Editing an antibody Fv against a pyridoxamine 5'-phosphate oxidase domain protein

The target was a pyridoxamine 5'-phosphate oxidase N-terminal domain-containing protein from Micrococcales.

Target sequence: MTAQPEIPAEYADLLEIPVASLSTVGPSGYPQVSAVWFLAEDGRIKTSIHESRQKFKNAVRTGKATWLFVDPANPYRTLEIRGDVSVEEDFPALDFMRRQFAKYGTSPEEFQGEKDEGRKVLVVTPVRVRTWG

Starting Fv, with heavy and light chains each numbered sequentially: VH: QVQLQESGPGLVKPSETLSLTCTVSGGSMNIKTALWTWIRQSPGKGLEWIGHIDGGGITDYNPSLKSRLTISIDTSKTQFSLKLSSVTAADTAIYYCVRALWPVSVIIWGQGTMVTVSS VL: DIQMTQSPSSLSASVGDRVTITCQASQDVDDDLNWYQQKPGKAPKLLIYDAAILQTGVPSRFSGSGSGTDFTFTISSLQPEDIATYFCQHDYATPWAFGGGTKVEIK

Every structure and effect on binding described here was computed rather than measured.

The first candidate combined heavy K32G and R99Y, and predicted affinity fell sharply relative to the starting design, which served as the initial reference. Heavy K32 in CDR-H1 had rested against target P18, while heavy R99 in CDR-H3 had formed a salt bridge with target E110. Glycine has no side chain to pack and tyrosine no positive charge, so either edit could have been responsible. The candidate could not be placed reliably on the target, leaving its new contacts unknown.

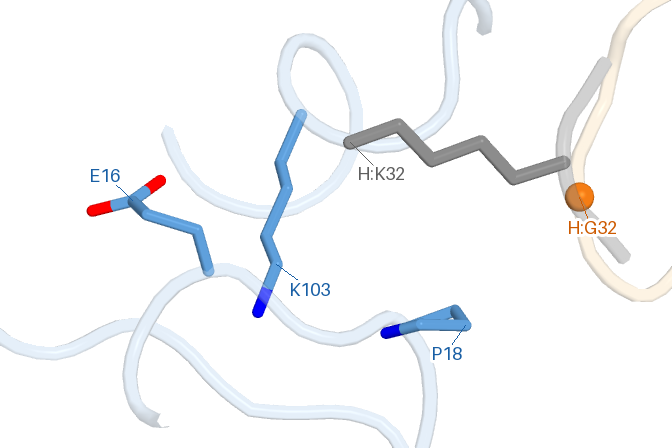
Heavy K32G beside target E16, P18 and K103, with the old side chain in gray, the new one in orange and target residues in blue. Only one of the repeated predictions is pictured each time, with dashes for its possible hydrogen bonds; some don't hold up in repeat predictions, and the text doesn't count them.

Heavy P103E, in CDR-H3, was predicted to be severely damaging. The proline had lain against target A35 and W37, and no dependable binding mode emerged with glutamate. A charge probably suited this nonpolar surface poorly, and the loop may also have needed proline's rigidity.

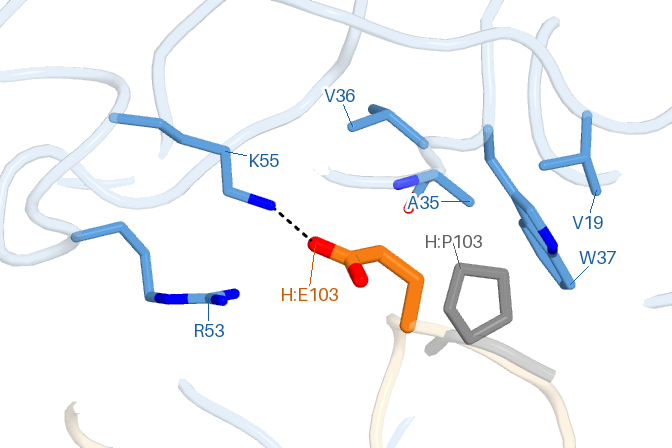
Heavy P103E with target V19, A35, V36 and W37.

With heavy S105I, light Y49D and light T56L together, the modelled interaction got weaker. Heavy S105 had only grazed target residues 111 to 113, but light Y49 in the framework and light T56 in CDR-L2 had held target Q112, G113 and E114, largely through hydrogen bonds to their backbone. Losing the tyrosine ring or the threonine hydroxyl may have loosened that grip, although the new arrangement was uncertain and no single edit could be blamed.

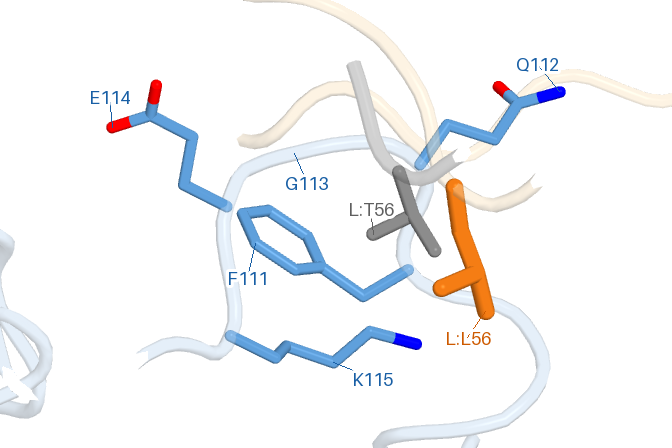
Light T56L alongside target residues F111 to K115.

Light A93V, in CDR-L3, was predicted to destabilize the complex greatly. The alanine had made no persistent contact with the target, and the valine variant yielded no trustworthy structure of the complex, so the contacts did not explain the loss.

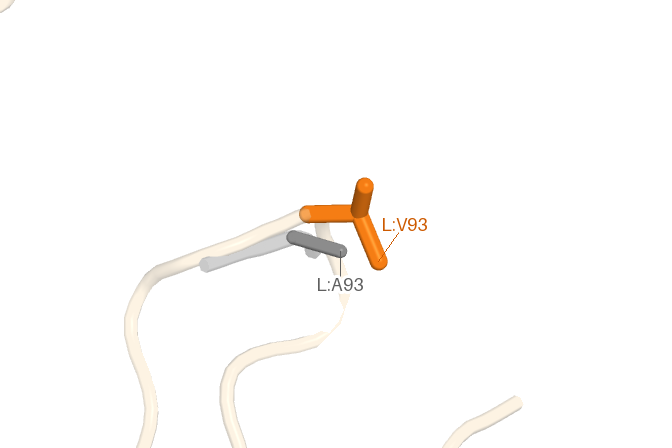
Light A93V, with no target residue near enough to be shown.

Pairing light Y49D with light D50V lowered predicted affinity. Light Y49 had contacted target G113 and E114, while light D50 in CDR-L2 had packed against target R53 and formed a salt bridge with it. No binding geometry could be assigned with confidence, but valine cannot pair with arginine's charge, and aspartate offers much less packing surface than tyrosine. Either loss may have contributed.

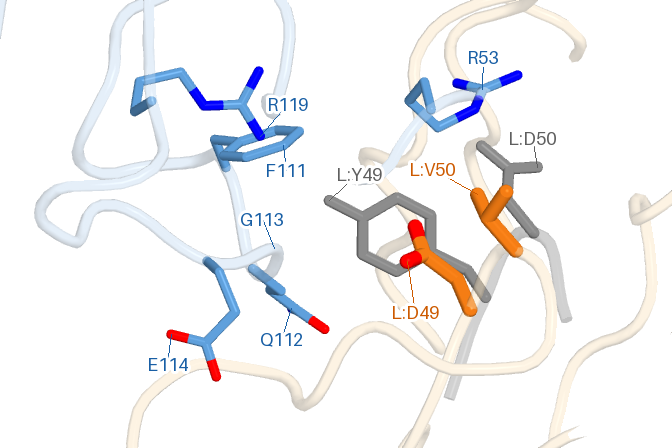
Light Y49D and D50V with target R53, G113, E114 and R119.

Heavy I31K, in CDR-H1, made the modelled interaction much weaker. The isoleucine had merely brushed target Y104 and G105, and the lysine variant had no well-defined position on the target. Such marginal contacts hardly accounted for the result, although a hydrophobic residue here may have helped to shape the loop.

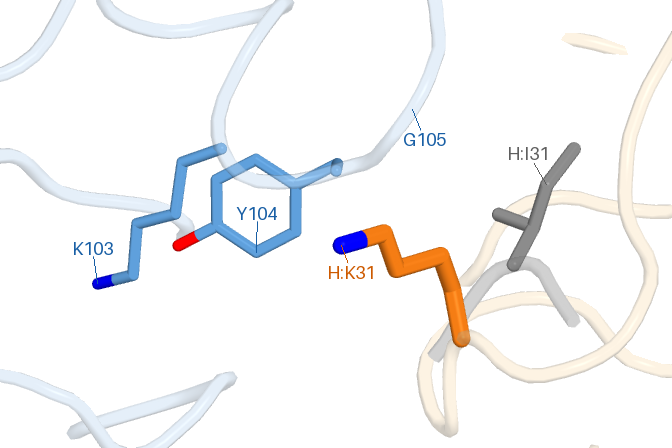
Heavy I31K near target K103, Y104 and G105.

Predicted affinity fell steeply with heavy W102E. This CDR-H3 tryptophan had covered target V19 and A35, with its backbone hydrogen-bonded to target W37. The glutamate variant could not be positioned reliably, plausibly because a carboxylate is costly to bury against aliphatic side chains and cannot replace a broad aromatic face.

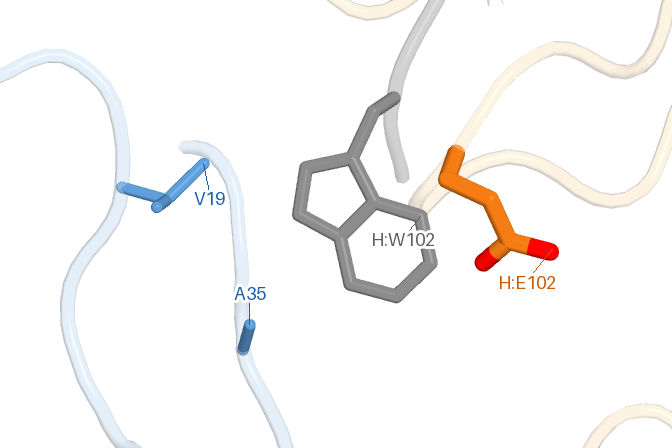
Heavy W102E with target V19 and A35.

Three CDR-H3 edits, heavy S105W, V106L and I108N, were jointly predicted to be highly damaging. Heavy V106 had packed against target E110 and F111, whereas heavy S105 and I108 had only skimmed the same target loop. The new contacts were unresolved. Added bulk at the first two positions or added polarity at the third may have disturbed the fit.

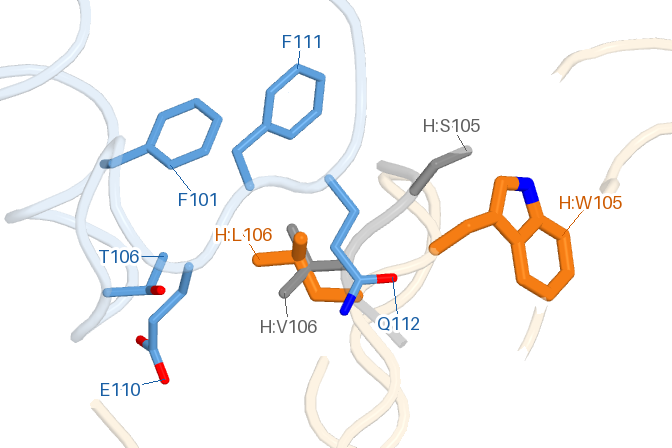
Heavy V106L and S105W with target F101, T106, E110, F111 and Q112.

Heavy L101R was predicted to destabilize the complex markedly, leaving the starting design as the reference. The leucine, also in CDR-H3, had sat against target W37 and T106. No credible arrangement was found with arginine, whose length and charge probably suited this site less well than a compact hydrophobic group.

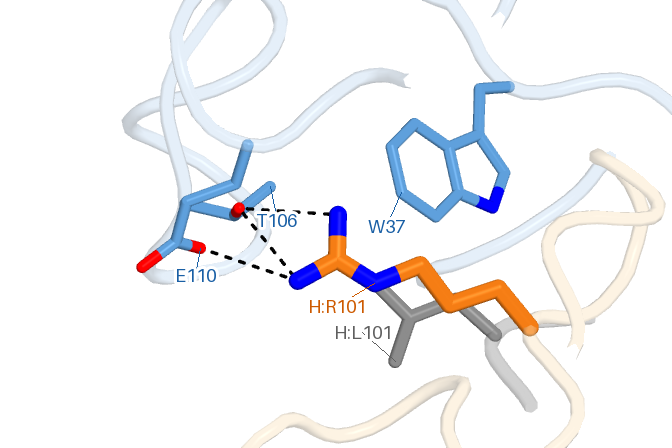
Heavy L101R with target W37, T106 and E110.

The next candidate carried heavy W102F, heavy V104I and light A93S, and predicted affinity rose, so all three entered the reference. Heavy F102 retained the packing against target V19 and A35 and the backbone hydrogen bond to target W37. Heavy I104, like the valine before it, met target W37 and F111, and light S93 still had no lasting contact. Elsewhere, heavy K32 gained hydrogen bonds to the backbone of target K103 and Y104 and packed against the latter, while heavy I107 lost its backbone hydrogen bond to target Q112. Reshaping CDR-H3 while keeping it hydrophobic may have improved the fit, but this comparison could not apportion the credit.

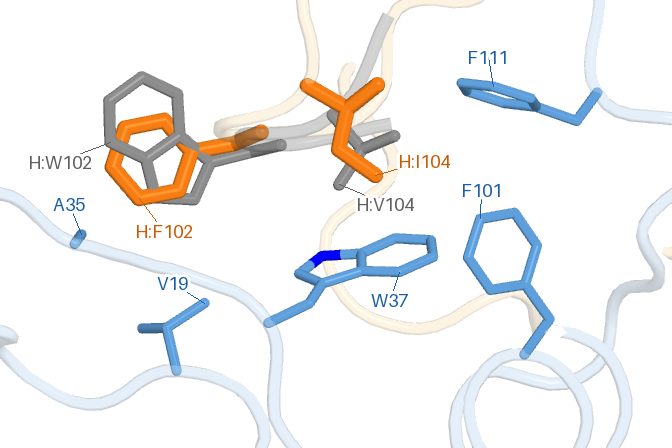
Heavy W102F and V104I with target V19, A35, W37, F101 and F111.

When heavy N30Y and G55L were added, the modelled interaction got stronger, and both were carried forward. Heavy residue 30 in CDR-H1 only grazed target Y104 before and after, and heavy residue 55 in CDR-H2 made no steady contact in either form. The one gain was packing between heavy K32 and target K103, suggesting an indirect effect on CDR-H1 from one or both edits.

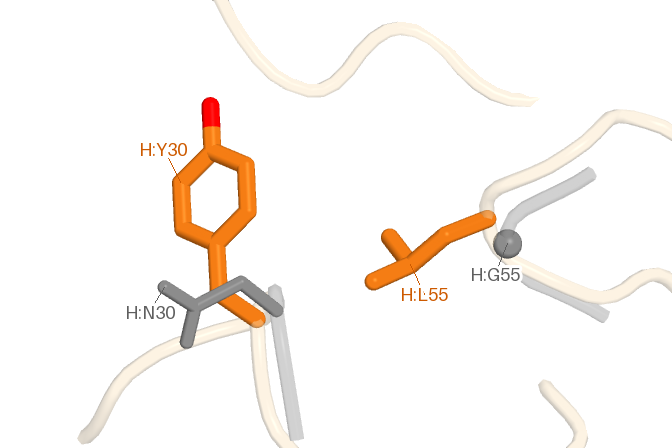
Heavy N30Y and G55L, with no target residue close enough to be drawn.

Heavy W36F, in CDR-H1, was predicted to stabilize the complex and joined the reference. Neither ring made sustained contact with the target. Light T56, however, gained a hydrogen bond to the backbone of target Q112, while heavy V106 ceased to pack against that residue. The smaller ring may have altered packing within the Fv and thereby shifted its loops.

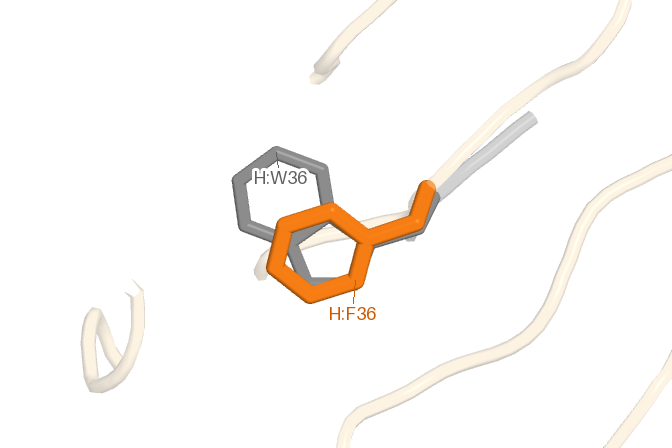
Heavy W36F, with no target residue in drawing range.

With heavy Y30W, predicted affinity fell far below that of the reference. The tyrosine's faint contact with target Y104 disappeared, and heavy K32 lost its packing against target K103 and its hydrogen bonds to the backbone of target K103 and Y104. New packing of heavy V106 against target Q112 and of light I53 against target E114 evidently did not compensate. The bulkier indole may have displaced CDR-H1.

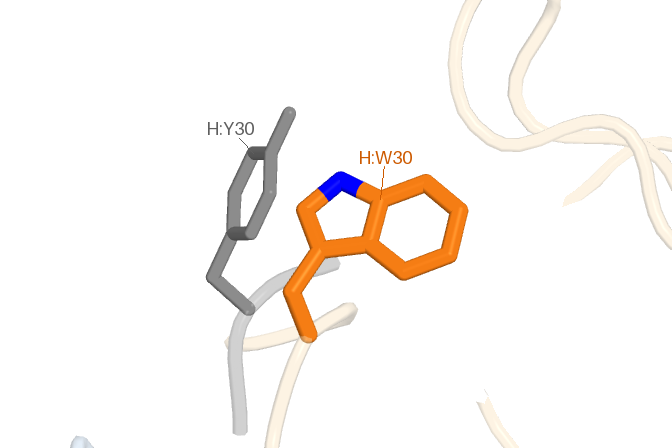
Heavy Y30W, with no target residue near enough to appear.

Heavy F102W, a return to the starting residue, was predicted to be strongly damaging. Both rings lay against target V19 and A35, and the backbone hydrogen bond to target W37 persisted, so the contacts did not explain the difference. This single edit did isolate a preference for phenylalanine, at least in this background. Taken with the glutamate result, it suggested a nonpolar site that fitted the smaller ring better.

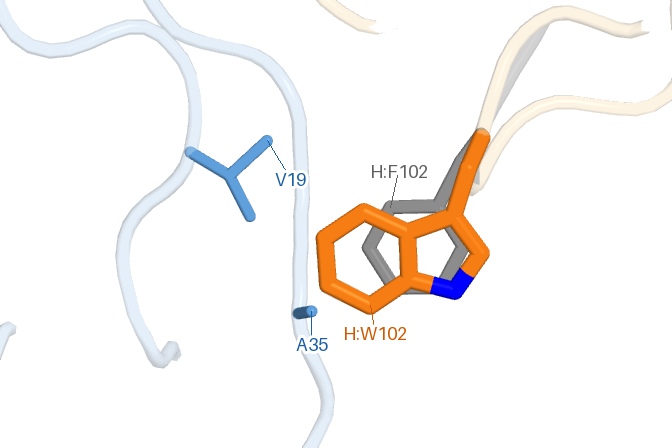
Heavy F102W with target V19 and A35.

The best design overall therefore carried heavy N30Y, W36F, G55L, W102F and V104I, together with light A93S. Its predicted binding was far stronger than that of the starting design, and its interface was modelled with moderate confidence.

Final Fv: VH: QVQLQESGPGLVKPSETLSLTCTVSGGSMYIKTALFTWIRQSPGKGLEWIGHIDLGGITDYNPSLKSRLTISIDTSKTQFSLKLSSVTAADTAIYYCVRALFPISVIIWGQGTMVTVSS VL: DIQMTQSPSSLSASVGDRVTITCQASQDVDDDLNWYQQKPGKAPKLLIYDAAILQTGVPSRFSGSGSGTDFTFTISSLQPEDIATYFCQHDYSTPWAFGGGTKVEIK

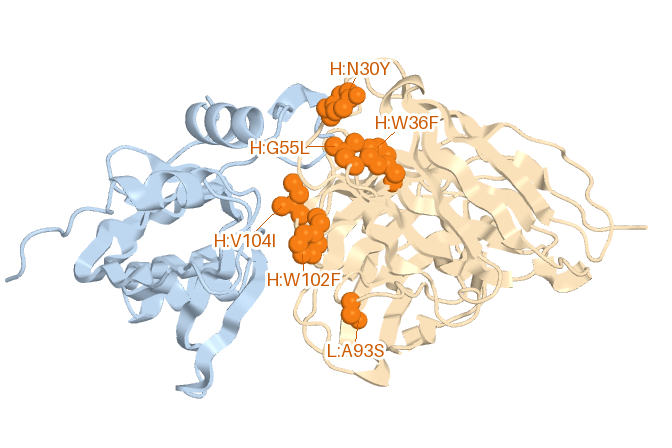
The whole final complex, with the target in pale blue, the binder in pale orange and side chains that differ from the start as orange spheres.

The predictions favored a hydrophobic CDR-H3 spread over target V19, A35, W37 and F111, with leucine at heavy 101, phenylalanine at 102, proline at 103 and branched aliphatic residues at 104 and 106. Beside it, heavy K32 and T33 engaged target K103, Y104 and W37. The light chain supplied a more polar complement: D31, D32 and D50 formed salt bridges with target R53, while light Y49, L54, Q55 and T56 held the target loop from Q112 to E114. Outside the main contacts, phenylalanine was preferred at heavy 36. The predictions argued against charged replacements at heavy 31 and 101 to 103, valine at light 93 and, in the improved background, tryptophan at heavy 30, 36 or 102. They also discouraged replacing heavy K32 and R99 or light Y49, D50 and T56, although those edits were assessed only in combination.